Minibinder variants against a LytR/AlgR family response regulator

The target was a LytR/AlgR family response regulator transcription factor from unclassified Zunongwangia.

Target sequence, possibly a single domain: MKLDDILYAESIKNYVVIHTEKEQLVTYNTLKKIQQSLPEENFIKIHKSYIVALNKIEKTDNFEVWINRKDLPLGDTYRTEFFKKINAKKL

Starting minibinder, the first template: NLSLEELKELLRALQEIAQALEAELQRRLRNPSVDPYSPDIARQISKADGIRQKINIVEEAIREKENQ

Backbone model:
């Protein structure tokens, strides 16, 4: 699996499902450990249960992040850091 | 009251079960059209997670015996 293929990671119980453009991968793992294995410049946690690839975001508002025709929740406590990172990438 | 050796045998058996359940889960989820929240997938995740919880309990029991 290549890092460029990753769209987002989703935690369900003690498993993480990694969504890529061609397949879904499941691993017994925590979202925290998955986040630690991903480049911080390319991936950000947007919710207690979701990490997204910044370069795969199609659009966003204050409440949702749109990736691969799906809307994922942007959690209240994650919102400030999310937009800080999005704005920094524009510069 | 299992012995250290019996606990290690139980651990190996549980790990084999977890590996089999997780391999099947991966096989089903590899298809991106499969919803991880569908009832069948949710049941499989819960079953695999349950085995993992038993593994954790057995591993702790082994650590306790090794500290005696």
């Amino acid at each position: 699996m290549k890092l460029d293929d990753i769209l987002y990671a989703e935690s369900i119980k003690n498993y993480v499902v990694i969504h890529t453009e061609k397949e879904q991968l499941v691993t017994y793992n925590t979202l925290k450990k998955i986040q630690q294995s991903l480049p911080e410049e390319n991936f950000i946690k947007i919710h207690k249960s979701y990490i997204v690839a910044l370069n795969k975001i199609e659009k966003t508002d204050n409440f949702e992040v749109w990736i691969n025709r799906k809307d994922l929740p942007l959690g209240d406590t994650y919102r400030t850091e999310f937009f800080k990172k999005i704005n920094a990438k524009k510069l | 009251n299992l012995s250290l050796e019996e606990l290690k045998e139980l651990l190996r058996a549980l790990q084999e079960i977890a590996q089999a359940l997780e391999a099947e889960l991966q096989r089903r989820l590899r298809n991106p059209s499969v919803d991880p929240y569908s009832p069948d997938i949710a049941r499989q995740i819960s079953k695999a997670d349950g085995i993992r919880q038993k593994i954790n309990i057995v591993e702790e029991a082994i650590r306790e015996k090794e500290n005696q």

All structures and effects on binding were computed, not measured by experiment.

1. L25M/D49K replaced binder Leu25, which lay against target Val26, and Asp49, which touched target Lys13 and hydrogen-bonded to Asn14. This variant was predicted to bind far more weakly than the template. No reliable complex emerged. A lysine at 49 may have been repelled by target Lys13, although the two swaps were not separated.

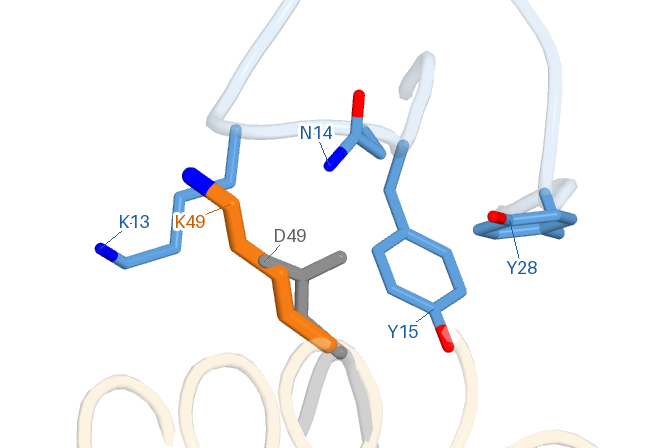
D49K laid onto the template's pose near target Lys13 and Asn14, with the old side chain gray, the new one orange and target residues blue. In every panel, a dashed line is a polar contact in that particular model; the text goes by what most predictions agree on, which may be fewer bonds.

2. L25P/I45V changed Leu25, the binder's first-helix contact with target Val26, and Ile45, which reached from the second helix to target Ile12, Lys13 and Tyr15. Due to these swaps, the predicted interaction was severely undermined. The binder could not be placed with confidence. Proline probably distorted the helix, and the shorter valine may have covered less of the target.

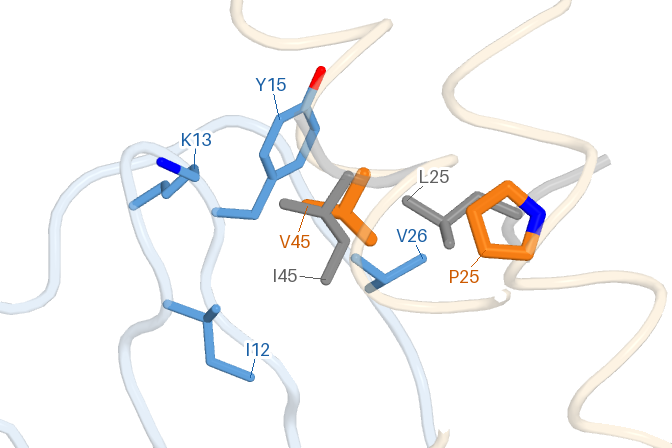
I45V and L25P on the template's pose, with target Ile12, Lys13, Tyr15 and Val26.

3. E22F/R30L replaced binder Glu22, hydrogen-bonded to target Tyr15, and Arg30, which rested on target Glu23 and shared a backbone hydrogen bond with Gln24. In this variant, predicted recognition of the target was far poorer. The pose was uncertain, but losing two polar side chains beside polar partners was a plausible cause.

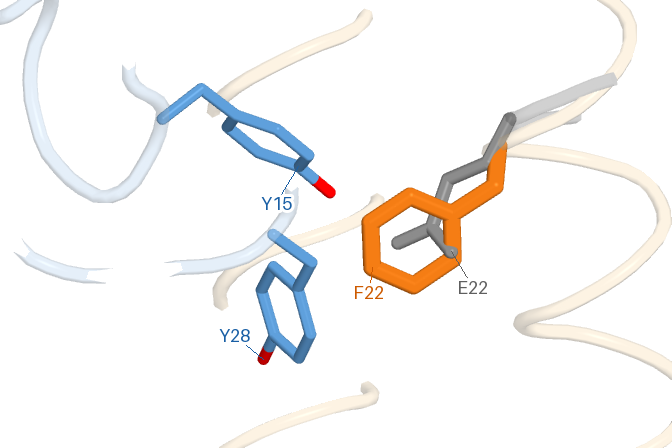
E22F with target Tyr15 and Tyr28.

4. R30N/K54S/N56D changed binder Arg30, beside target Glu23 and Gln24, along with Lys54, which had no lasting contact, and Asn56, which grazed target Tyr28. Computed binding after these swaps was much worse than the template's. Asn30 still bonded to the backbone of target Gln24, but binder Leu29 and Asn31 lost their hydrogen bonds to that residue, and Pro32 left target Lys22. The end of the first helix appeared to have loosened.

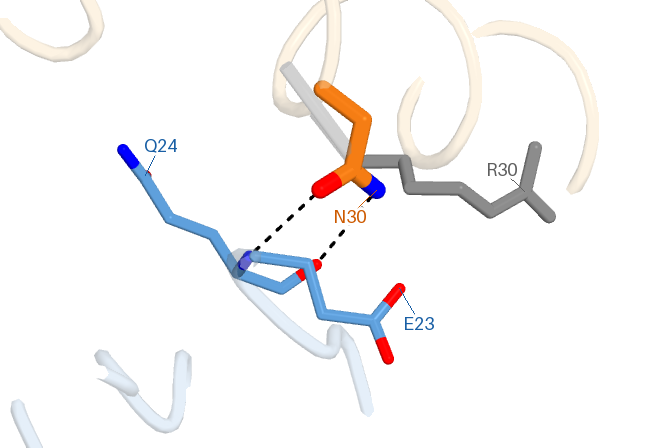
R30N with target Glu23 and Gln24.

5. E22K/Y37T/S46F altered binder Glu22, the partner of target Tyr15; Tyr37, which hydrogen-bonded to target Glu10 and lay on Ile12; and Ser46, which only brushed target Lys13. This binder was expected to bind far more weakly than the template. It gave no dependable pose. Charge reversal at 22 and a shorter side chain at 37 may have cost both hydrogen bonds.

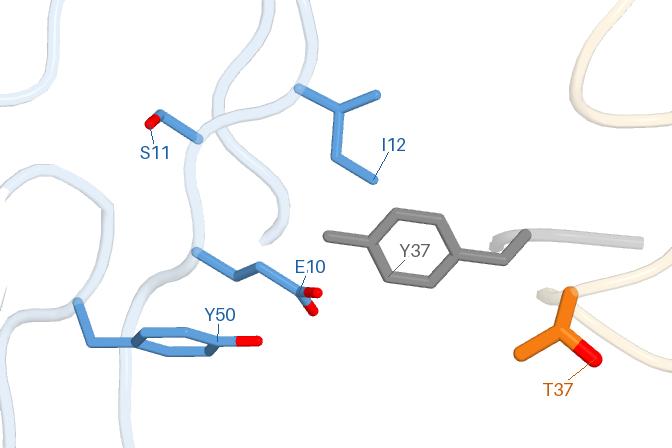
Y37T on the template's pose, with target Glu10, Ile12 and Tyr50.

6. L25E/L29P/R52K replaced two binder leucines lying on target Val26, plus Arg52, which rested on target Tyr28. The Leu29 backbone also bonded to target Gln24. The swaps badly undermined the modelled interaction. New contacts could not be assigned, but a charge beside nonpolar Val26 and a proline within the helix were both likely liabilities.

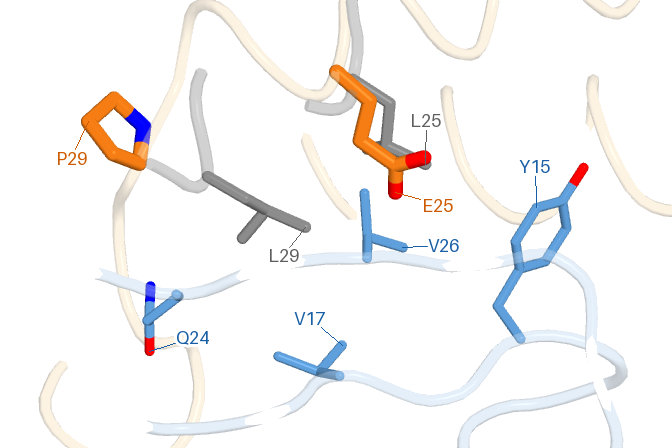
L29P and L25E on the template's pose, with target Val17, Gln24 and Val26.

7. Q26W/P32H changed binder Gln26, which hydrogen-bonded to the target backbone at Gln24 and Val26 and touched target Leu25 and Val26, and loop residue Pro32, which sat on target Lys22 and Glu23. Predicted recognition in this variant was much poorer. Trp26 kept the packing but neither hydrogen bond. His32 added a bond to the backbone of target Lys22, and binder Pro36 reached target Gln24. These gains probably could not replace the glutamine amide, which can both donate to and accept from an exposed strand.

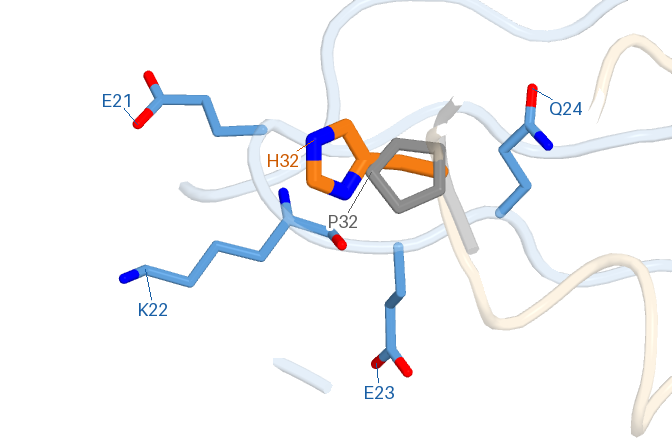
P32H with target Glu21, Lys22, Glu23 and Gln24.

8. P32T/A48V replaced binder Pro32, next to target Lys22 and Glu23, and Ala48, against target Tyr15. Binding afterward was computed to be far worse than the template's. No trustworthy pose was available to explain it. Valine may have crowded the tyrosine or weakened the helix, and a polar threonine may have suited position 32 poorly.

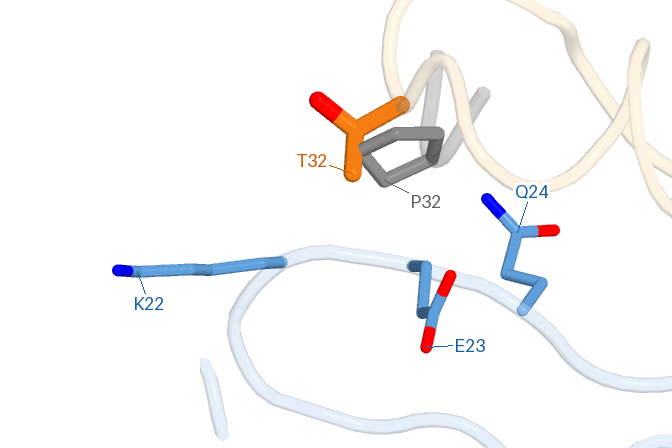
P32T with target Lys22, Glu23 and Gln24.

9. E22L/L29M/P32I changed binder Glu22, on target Tyr15; Leu29, on target Val26 and Gln24; and Pro32, on target Lys22 and Glu23. This variant was predicted to bind about as strongly as the template, which was retained. Leu22 touched Tyr15 without a hydrogen bond, Met29 added target Val17, Ile32 added Gln24, and binder Ser46 bonded to target Lys13. Meanwhile, binder Pro36, Ile45 and Ala48 lost target Val17, Ile12 and Tyr15, respectively. Gains and losses seemed to cancel.

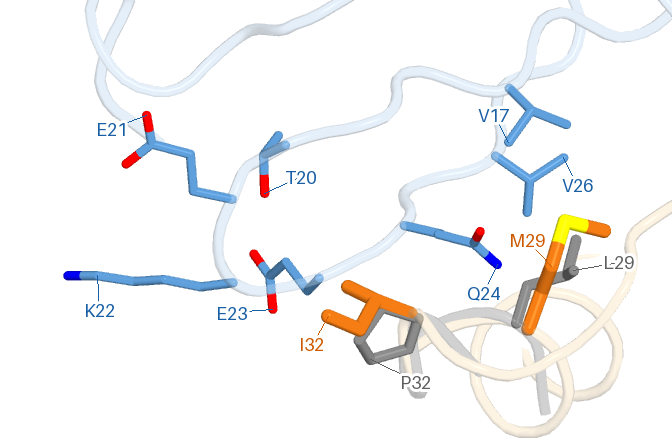
P32I and L29M with target Val17, Lys22, Glu23, Gln24 and Val26.

10. A48Y/D49T/N56Y altered the binder's second helix, where Ala48 touched target Tyr15, Asp49 met target Lys13 and Asn14, and Asn56 skimmed target Tyr28. Due to these swaps, the predicted interaction was greatly weakened. The binder's placement was unresolved. A tyrosine may not have fitted the space of an alanine, and threonine may have missed the hydrogen bond to Asn14.

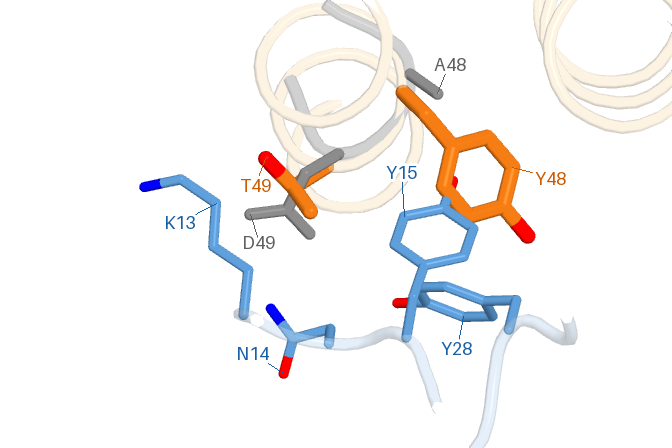
D49T and A48Y on the template's pose, with target Lys13, Asn14, Tyr15 and Tyr28.

11. P32V/V34T changed two binder loop residues: Pro32, against target Lys22 and Glu23, and Val34, whose backbone bonded to target Gln24. In this variant, predicted recognition was better, and it became the template. Both new residues kept the old contacts. Target Val17 now met binder Leu29 instead of Pro36, and Asp49 came off target Lys13. These small shifts did not clearly explain the gain, though the loop may have settled more comfortably.

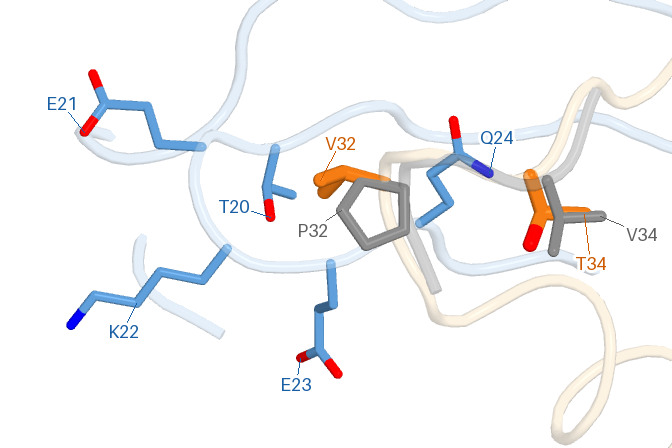
P32V and V34T with target Lys22, Glu23 and Gln24.

12. R30Y/I45M/D49W replaced binder Arg30, at target Glu23 and Gln24; Ile45, on target Ile12 and Lys13; and Asp49, hydrogen-bonded to target Asn14. Modelled binding after these swaps was far worse than the new template's. No convincing complex formed. Bulky tryptophan in place of a small polar partner for Asn14 was one possible cause.

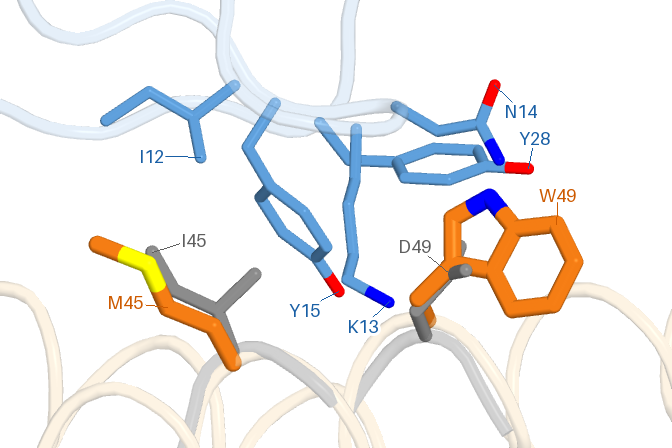
D49W and I45M on the template's pose, with target Ile12, Lys13, Asn14 and Tyr15.

13. N31D/A42M/N56D changed binder Asn31, whose backbone bonded to target Gln24; Ala42, which had no consistent contact; and Asn56, at the fringe of target Tyr28. This binder was predicted to bind more strongly than the template and replaced it. Asp31 kept the backbone bond, Asp56 stayed marginal, and Met42 reached target Ile12. That added hydrophobic contact was the most visible explanation, but the swap was not tested alone, and the new negative charges may also have mattered.

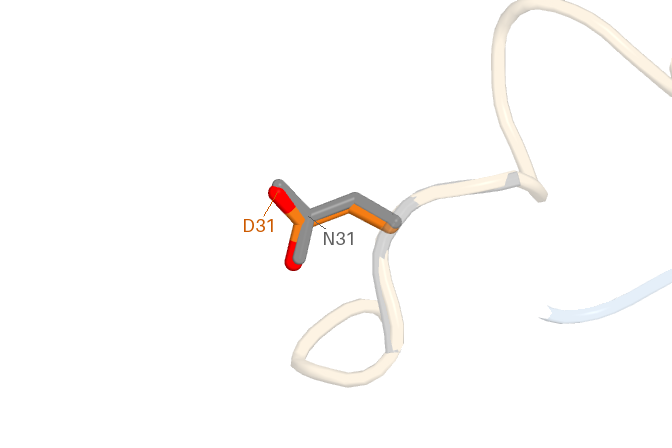
N31D, with no target residue near enough to be drawn.

14. E22A/L25I/L29M altered binder Glu22, bonded to target Tyr15; Leu25, on target Val26; and Leu29, on target Val17 and Val26 with a backbone bond to Gln24. Due to these swaps, the computed interaction was heavily undermined. Ala22 made no stable contact, and binder Gln26 stopped packing against Val26. Ile25 and Met29 kept their predecessors' contacts, Met29 also leaned on Gln24, and Pro36 gained target Ile12. Leaving Tyr15 less covered may have been costly, since variant 9 tolerated Met29 with a leucine at 22.

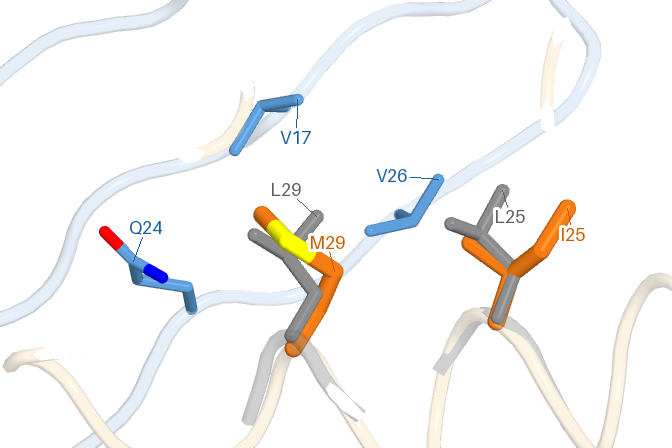
L29M and L25I with target Val17, Gln24 and Val26.

15. E22F/R30Q/I45M replaced binder Glu22, bonded to target Tyr15; Arg30, by now salt-bridged to target Glu23; and Ile45, on target Ile12 and Lys13. Recognition by this variant was predicted to be far poorer. Phe22 spread over target Tyr15, Val26 and Thr27, Gln30 hydrogen-bonded to Glu23, and binder Met45 and Leu25 reached Tyr15 while Ala48 lost it. The wider packing apparently did not make up for the missing salt bridge and Tyr15 hydrogen bond.

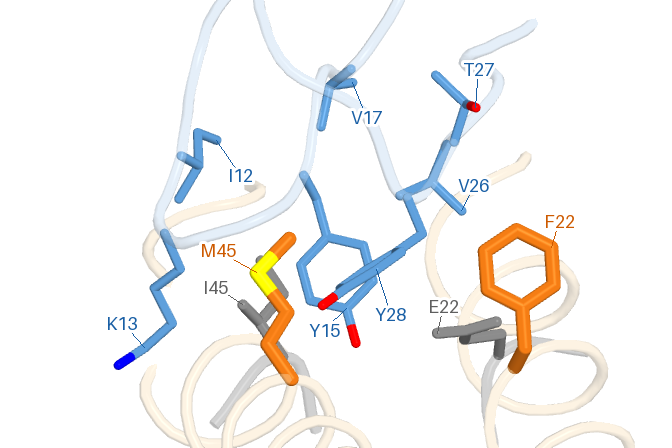
I45M and E22F with target Ile12, Lys13, Tyr15, Val26 and Thr27.

16. R30Y/R52N/D56E changed binder Arg30, paired with target Glu23; Arg52, against target Tyr28; and Asp56, which scarcely reached that tyrosine. Predicted binding after these swaps was worse than the template's. Tyr30 lay on Glu23 and hydrogen-bonded to it, Asn52 kept Tyr28 and bonded to target Tyr15, Glu56 bonded to Tyr28, and binder Leu25 gained Tyr15. The new hydrogen bonds may have been worth less than the lost charge pair.

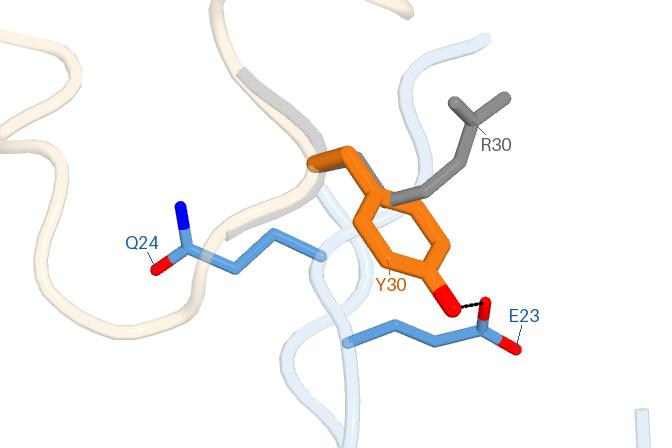
R30Y with target Glu23 and Gln24.

The best design was variant 13, carrying N31D/P32V/V34T/A42M/N56D. It was predicted to bind far better than the starting design, with a confidently modelled interface.

Final sequence: NLSLEELKELLRALQEIAQALEAELQRRLRDVSTDPYSPDIMRQISKADGIRQKIDIVEEAIREKENQ

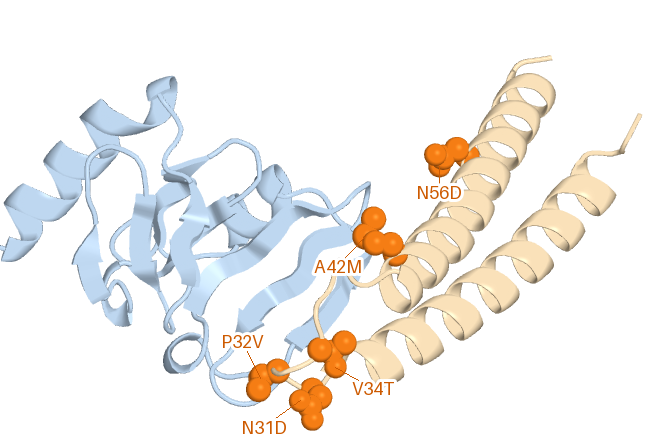
The final complex, with the target pale blue, the binder pale orange and the side chains changed from the start as orange spheres.

The predictions favored a binder that held the target's Gln24 to Val26 strand with both hydrogen bonds and nonpolar packing. On the binder, this meant a glutamine at 26 for the strand backbone, leucines at 25 and 29 over target Val26, an arginine at 30 for target Glu23, and backbone bonds from positions 29, 30, 31 and 34 to target Gln24. The loop did best with Val32 and Thr34 together.

Across the rest of the site, they favored binder Tyr37 for target Glu10, hydrophobic Met42 and Ile45 over target Ile12, Asp49 for target Asn14, Glu22 and a small Ala48 at target Tyr15, and Arg52 on target Tyr28. They disfavored variants with prolines in the first helix, larger residues at 48, or replacements for Gln26, Arg30 or Asp49, and extra packing did not reliably compensate for lost polar contacts. Because every variant combined swaps, these preferences for single positions remained inferences.